# Designing a nanobody against a HAD hydrolase-like protein

The target is a HAD hydrolase-like protein from Bacillales: MMKNYEYILFDLDGTLSDPKIGITKSVQYALKRMGITENNLDYLESFIGPPLQQSFLEFYSFDEPQIQTAITHYRERFIDKGMYENTLYEHIPSLLQELSDNGHTLVIATSKPTVFAEEILKYFNIHHHFDLIVGSNLDGTSTSKTEIIQHILHHYSDQPKGSFIMIGDRKHDIIA

The starting nanobody, numbered sequentially along its chain, is: EVQLVESGGGLVQAGGSLRLSCVASGITIAGNAMAWYRQPPGNERDWVATIIKTYGFYADSVKGRFTVSRDNAKNTLYLQMNSLEPEDTATYYCWDREHEIWGQGTLVTVSS

Predicted complex (target, then binder):
Amino acid sequence: MMKNYEYILFDLDGTLSDPKIGITKSVQYALKRMGITENNLDYLESFIGPPLQQSFLEFYSFDEPQIQTAITHYRERFIDKGMYENTLYEHIPSLLQELSDNGHTLVIATSKPTVFAEEILKYFNIHHHFDLIVGSNLDGTSTSKTEIIQHILHHYSDQPKGSFIMIGDRKHDIIA
Amino acid sequence: EVQLVESGGGLVQAGGSLRLSCVASGITIAGNAMAWYRQPPGNERDWVATIIKTYGFYADSVKGRFTVSRDNAKNTLYLQMNSLEPEDTATYYCWDREHEIWGQGTLVTVSS
């Protein structure tokens, strides 16, 4: 299947790496700063994947000022520690190398802010495999997967859409 | 030899300003995630600020008062500290994430 696509788009969280510890501990920290104690990190796994704004609204009914405050607190711990409390899946480096050697153009498509995705990929020393890294903006705009994929398609505007495949379900998208 | 060397610390009165410098040698810091940490007397090291590319990120306690920046041509990281408070008294350390190296620190003392 992969051999038929020139461009391969990867999600990051849960596809290339397991971010569970970093994300859940950074959410726990943010909630504590908002006056909410959640001692069970497993309950916070629902924050892995969706944009933070959406999750704080959905799970805690925060209004917009509360969402922005919670994101500020989250980022304090995430930038200090959480970004690096992350585990690359074992076979990812060899998979990315094989796909690159076979002539595929590899692209990151993530709801995570682009600047954080780039830093995480550098931390794993896999950033050099990717021709383009597209995530959301730091201000919380452009977080939908549709917007992110549209940005990628516009970047490669002369290529037919049939040349692209998206790998973004961590349960089903790990090829090794 | 790979080194980070902080300077610019000293004694300053509350409300004053200081600019800390961290000069890197043996590595190029352009594009690296770099950070400032501080260790108040008798306490653990606390995160202060991080720069990733051109974006600065700050601990709540310093946001709006401190600014992290870098000069790639001088291979130097800066921390501009304004409106200093006695609680800012600490040894300040520079950190390069990619190489996992620390500077030796520069002492900042803010008198009331």

All structures and binding effects here are computed, and none has been measured.

1. Q: The binder's T50, in CDR2, rests against the target's I79. Is the T50I variant predicted to be a stronger or weaker binder than the starting design? A: Much weaker, and no reliable pose emerges. Isoleucine looks like a natural partner for I79, but it is larger than threonine and lacks the hydroxyl, and either difference could matter. T50 stays.

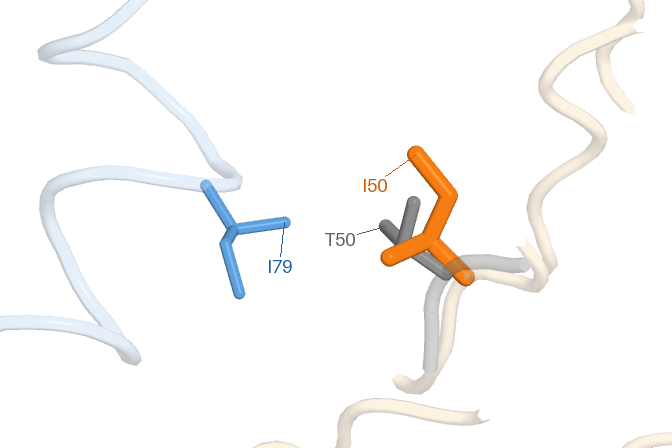
T50I beside target I79, with the old side chain in gray, the new one in orange and target residues in blue. The close-ups each come from a single predicted structure, whose polar contacts are dashed; the text counts only contacts that most of the models share.

2. Q: K53 in CDR2 forms a salt bridge with target E118. Is the K53R variant expected to bind less well than the running best? A: No, comparable binding is predicted. Arginine makes the same salt bridge, which suggests that the positive charge matters more than the shape carrying it. With nothing gained, K53 stays.

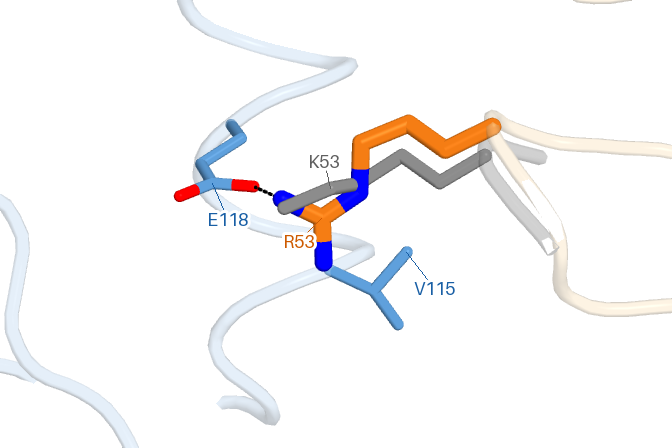
K53R with target V115 and E118.

3. Q: In CDR2, T50 touches target I79, K53 pairs with E118, and Y55 lies against V115 and L138. Is T50V/K53T/Y55W predicted to be deleterious to binding? A: Yes, severely, and the complex can no longer be modelled with confidence. The changes remove a hydroxyl, give up the charge facing E118 and enlarge a ring. Any of them could be responsible, and all are discarded.

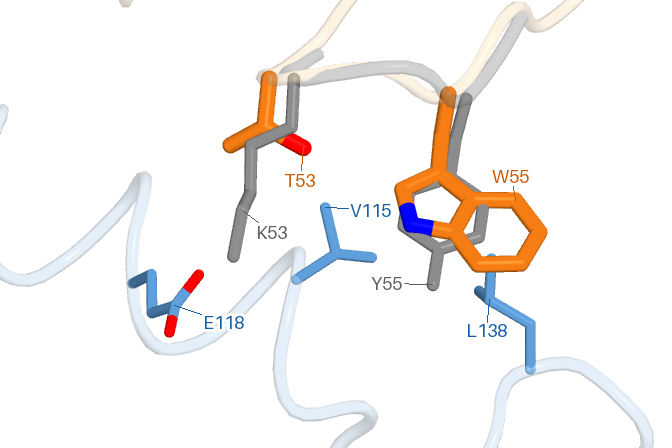
Y55W and K53T with target V115, E118 and L138.

4. Q: F57 in CDR2 sits against the target's I79, F116 and L138. Plainly put, is F57Y expected to help or harm binding? A: Harm it. Tyrosine touches the same residues, so the contacts alone don't explain the loss. One possibility is that its hydroxyl gives up water among these nonpolar side chains without finding a hydrogen-bond partner. F57 is retained.

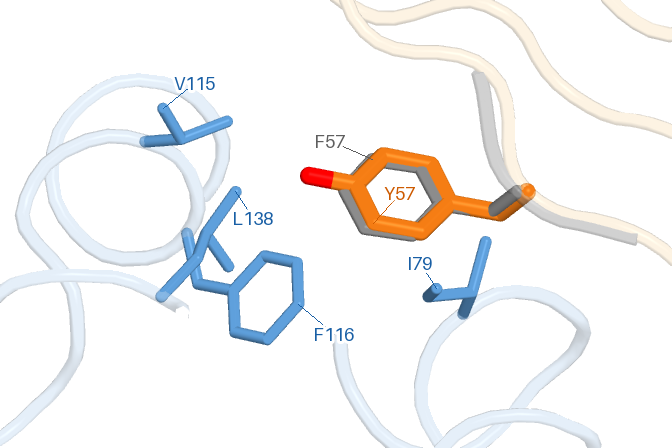
F57Y with target I79, V115, F116 and L138.

5. Q: R97 in CDR3 hydrogen-bonds to the backbone of target D80 and leans on Y84. Going by the prediction, is R97S something I'd regret ordering? A: Probably; modelled binding gets worse. The nanobody adopts a different pose, with S97 touching target Y5 and making a backbone hydrogen bond to it. Serine is likely too short to replace arginine at the original site, so R97 remains.

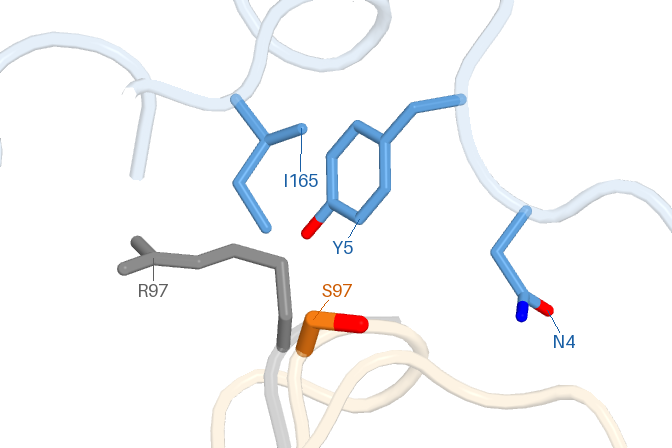
R97S with target N4, Y5 and I165, the old binder laid onto the new pose.

6. Q: G31 in CDR1 makes a backbone hydrogen bond to target K122, F57 meets I79, F116 and L138, and R97 engages D80 and Y84. Does G31R/F57Y/R97K favour or disfavour predicted binding? A: It strongly disfavours it, leaving no trustworthy pose. F57Y was already unfavourable alone. An arginine near the positive K122 or the loss of R97's flat guanidinium group could add to the damage, but their shares can't be separated. None is kept.

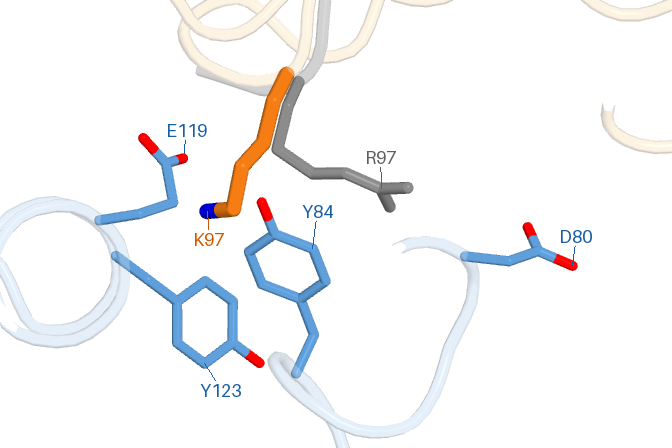
R97K with target D80, Y84, E119 and Y123, the variant laid onto the earlier design's pose.

7. Q: G31 reaches target K122 through its backbone. Is the G31F variant computed to bind more strongly or more weakly than the running best? A: Neither; it is about on par. The backbone hydrogen bond survives, and the ring adds no new contact. The position seems to have room for bulk without rewarding it, and glycine stays.

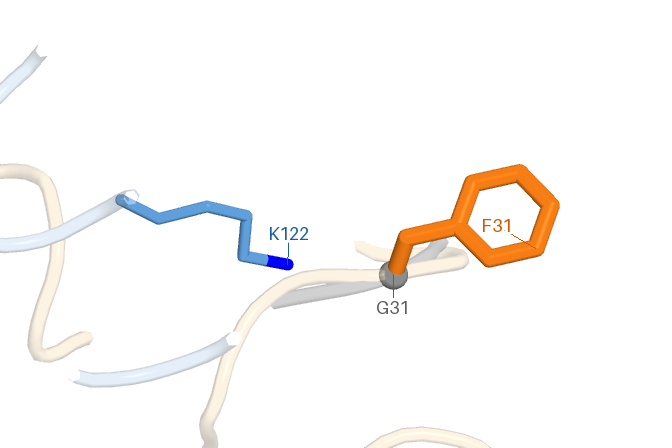
G31F beside target K122.

8. Q: A30 in CDR1 has no lasting contact with the target. Is weaker binding predicted for A30S? A: No, similar binding is expected. Serine doesn't engage the target either, so its hydroxyl presumably has little to offer the interface. The starting design is still the running best.

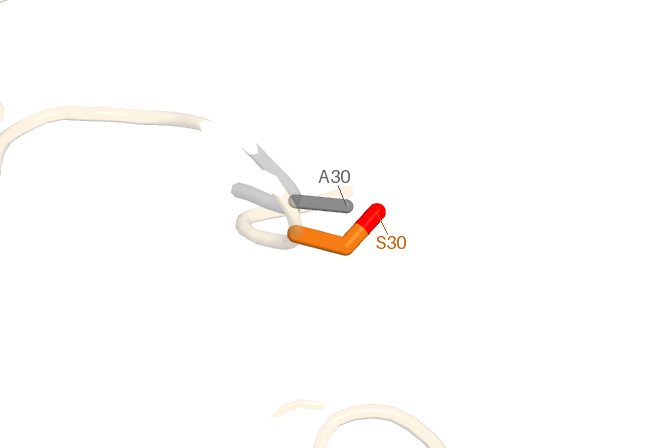
A30S, with no target residue close enough to be drawn.

9. Q: E98 in CDR3 only grazes target K122. Is E98M deleterious to modelled binding? A: No, it is predicted to be advantageous. Methionine makes no consistent contact with the target, so the contacts don't account for the gain. Removing the charge might help CDR3 settle, but that is a guess. E98M is carried forward into the new running best.

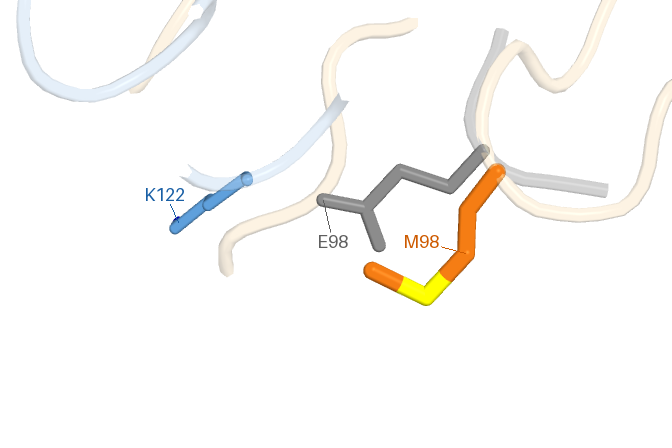
E98M with target K122.

10. Q: In the running best, R97 lies against target Y84. In plain terms, does the prediction say R97Q helps or harms binding? A: It harms it greatly, and no dependable pose is found. Glutamine is shorter than arginine and uncharged. Together with the serine and lysine variants, this suggests that arginine's reach and flat, charged tip suit the surface by Y84. R97 stays.

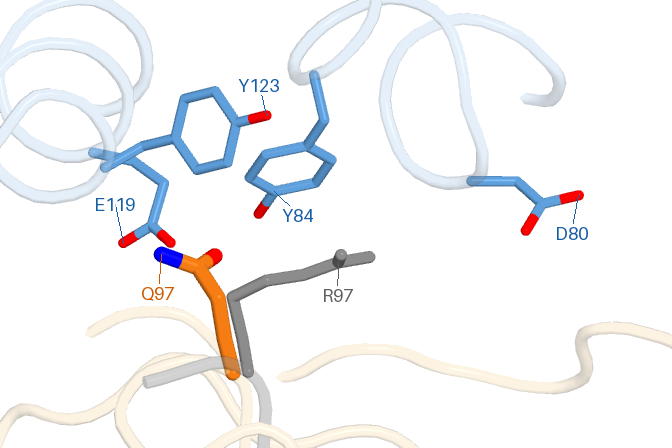
R97Q with target D80, Y84, E119 and Y123, the variant laid onto the earlier design's pose.

11. Q: The binder's A33, in CDR1, lightly brushes target Y84 and E119. Would I regret ordering A33Y, as far as predicted binding goes? A: Probably; it is expected to bind far worse, and its placement on the target becomes uncertain. Even alanine's methyl group reaches the target here, so there is likely no space for a rigid aromatic ring. The change is dropped.

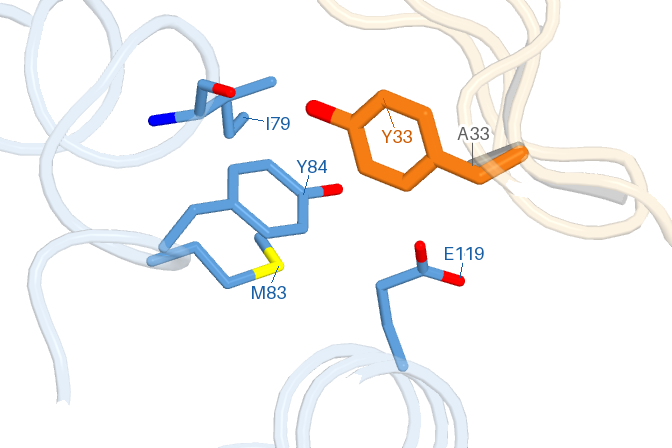
A33Y with target I79, M83, Y84 and E119, the variant laid onto the earlier design's pose.

12. Q: I52 in CDR2 nestles against target V115 and E119. Is I52P expected to favour or disfavour binding? A: It disfavours it heavily, with no convincing complex modelled. Proline has less reach, lacks a backbone NH and restricts the chain's geometry. It may therefore both lose packing and distort the loop that carries K53, Y55 and F57. The running best keeps I52.

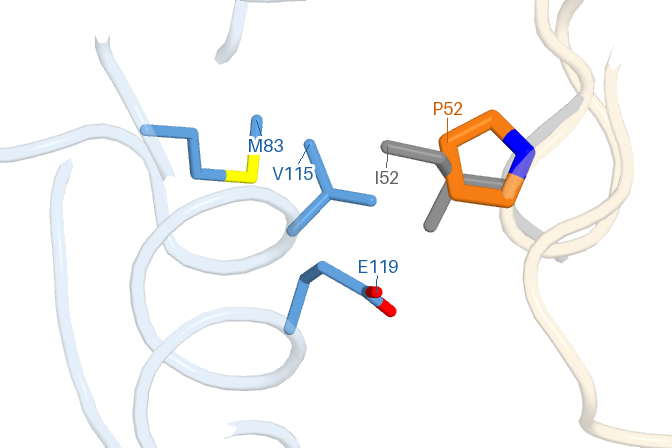
I52P with target M83, V115 and E119, the variant laid onto the earlier design's pose.

13. Q: Binder A33 makes only glancing contact with target Y84 and E119. Is the A33S variant a stronger or weaker predicted binder than the running best? A: Stronger. S33 forms a hydrogen bond to E119. Serine probably succeeds where tyrosine did not because it offers the carboxylate a donor while adding very little volume. A33S joins E98M in the running best.

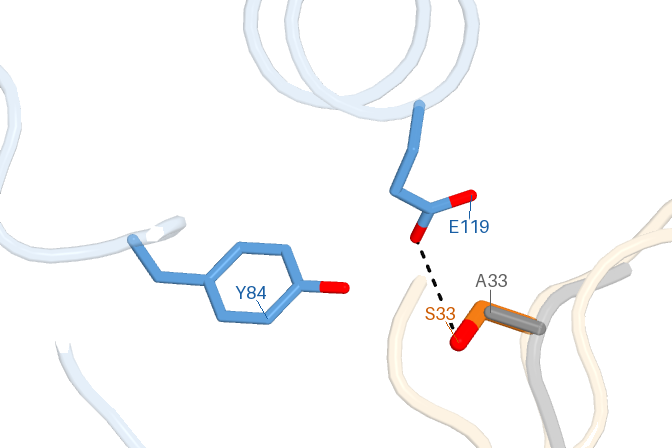
A33S with target Y84 and E119.

14. Q: G31 now just skims target K122, I52 rests on V115 and E119, and T54 in CDR2 has no stable contact. Is G31D/I52M/T54N expected to bind less well than the running best? A: No, better binding is predicted. M52 keeps V115 and E119 and also reaches I79, M83 and F116. D31 still only skims K122, N54 stays clear of the target, and the binder's framework D60 regains a hydrogen bond to target H73 seen in the starting design. Flexible methionine filling a largely nonpolar patch is a plausible explanation, but no variant isolates it. All three changes are carried forward.

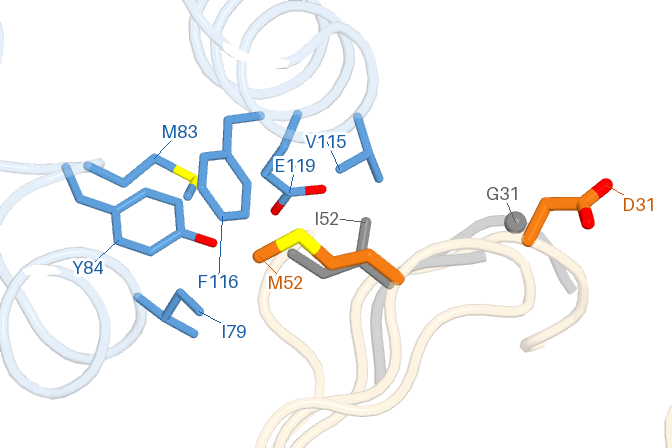
I52M and G31D with target I79, M83, Y84, V115, F116 and E119.

15. Q: D31 is in faint contact with target K122, F57 covers I79, F116 and L138, and A59 in CDR2 just reaches E76. Is D31F/F57G/A59D computed to be deleterious to binding? A: Yes, very, and no credible pose results. Glycine strips away the ring at 57, and D59 would put a negative charge near E76. These are likelier causes than F31, which was tolerated in round 7, though the combination can't settle it. The set is rejected.

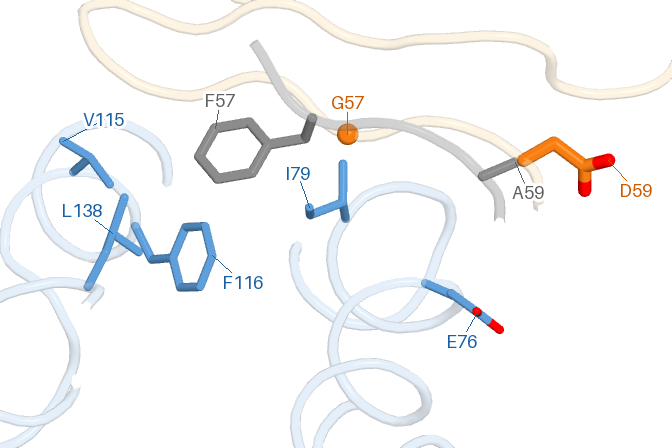
F57G and A59D with target E76, I79, V115, F116 and L138.

16. Q: In the current running best, binder A30 still has no persistent contact with the target. Simply put, is A30S predicted to help or harm binding in this setting? A: Neither, really. As in round 8, serine finds no steady partner on the target, so the nearby changes in CDR1 don't appear to have brought this position into play. A30 stays.

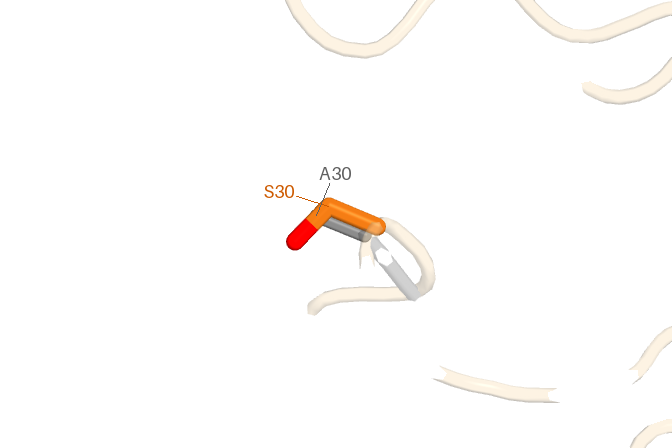
A30S, with no target residue near enough to show.

17. Q: Binder S33 hydrogen-bonds to target E119, K53 pairs with E118, and Y55 rests on V115 and L138. On the computed evidence, is S33K/K53E/Y55S something I'd regret ordering? A: Probably; predicted binding gets much worse. K33 hydrogen-bonds to Y84 and the backbone of I79 and lies along E119. However, E53 sets a negative charge beside E118, and S55 loses V115 and hardly reaches L138. Repulsion and lost packing may outweigh the new bonds, though none of these changes was tried alone. All are discarded.

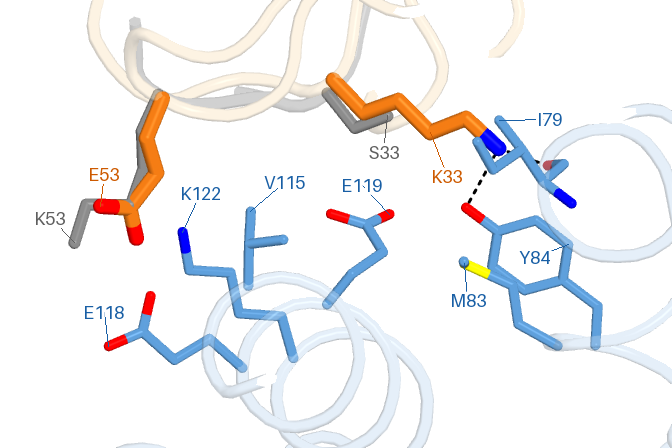
S33K and K53E with target I79, M83, Y84, V115, E118, E119 and K122.

The overall best is the design from round 14, G31D/A33S/I52M/T54N/E98M. It is predicted to bind far better than the start, and its interface is modelled with confidence.

Its sequence is: EVQLVESGGGLVQAGGSLRLSCVASGITIADNSMAWYRQPPGNERDWVATIMKNYGFYADSVKGRFTVSRDNAKNTLYLQMNSLEPEDTATYYCWDRMHEIWGQGTLVTVSS

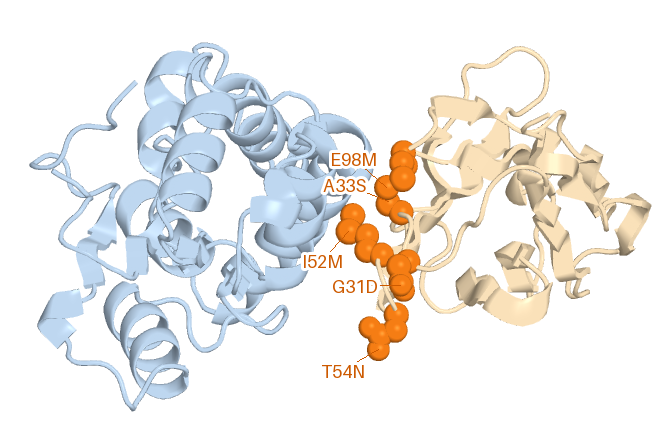
The whole final complex, with the target in pale blue, the binder in pale orange and the side chains that differ from the start as orange spheres.

The predictions favour a binder that covers the target's nonpolar patch of I79, M83, V115, F116 and L138, mainly with CDR2. That means a compact threonine at binder position 50, a flexible hydrophobic side chain such as methionine at 52, and the aromatic rings of Y55 and F57. Around the patch, they favour a small hydrogen-bond donor at 33 for target E119, lysine or arginine at 53 for E118, and arginine at 97 against Y84.

The framework contributes too, although it was never varied. Binder Y37 hydrogen-bonds to target D80, and W47 lies across E76, I79 and D80. Binder D60 forms a salt bridge with target R33 and hydrogen-bonds to H73 and, through a backbone contact, to E76, despite sharing that residue's charge. Binder position 30 accepts alanine or serine, 31 tolerates some variety, and methionine is preferred to glutamate at 98 for reasons the contacts don't reveal.

The predictions argue against isoleucine at 50, proline at 52, a bulky ring at 33, an added hydroxyl at 57, and serine or glutamine at 97. On the less direct evidence of combined changes, they also discourage shrinking the rings at 55 and 57 or placing new acidic side chains opposite the target's E118 and E76.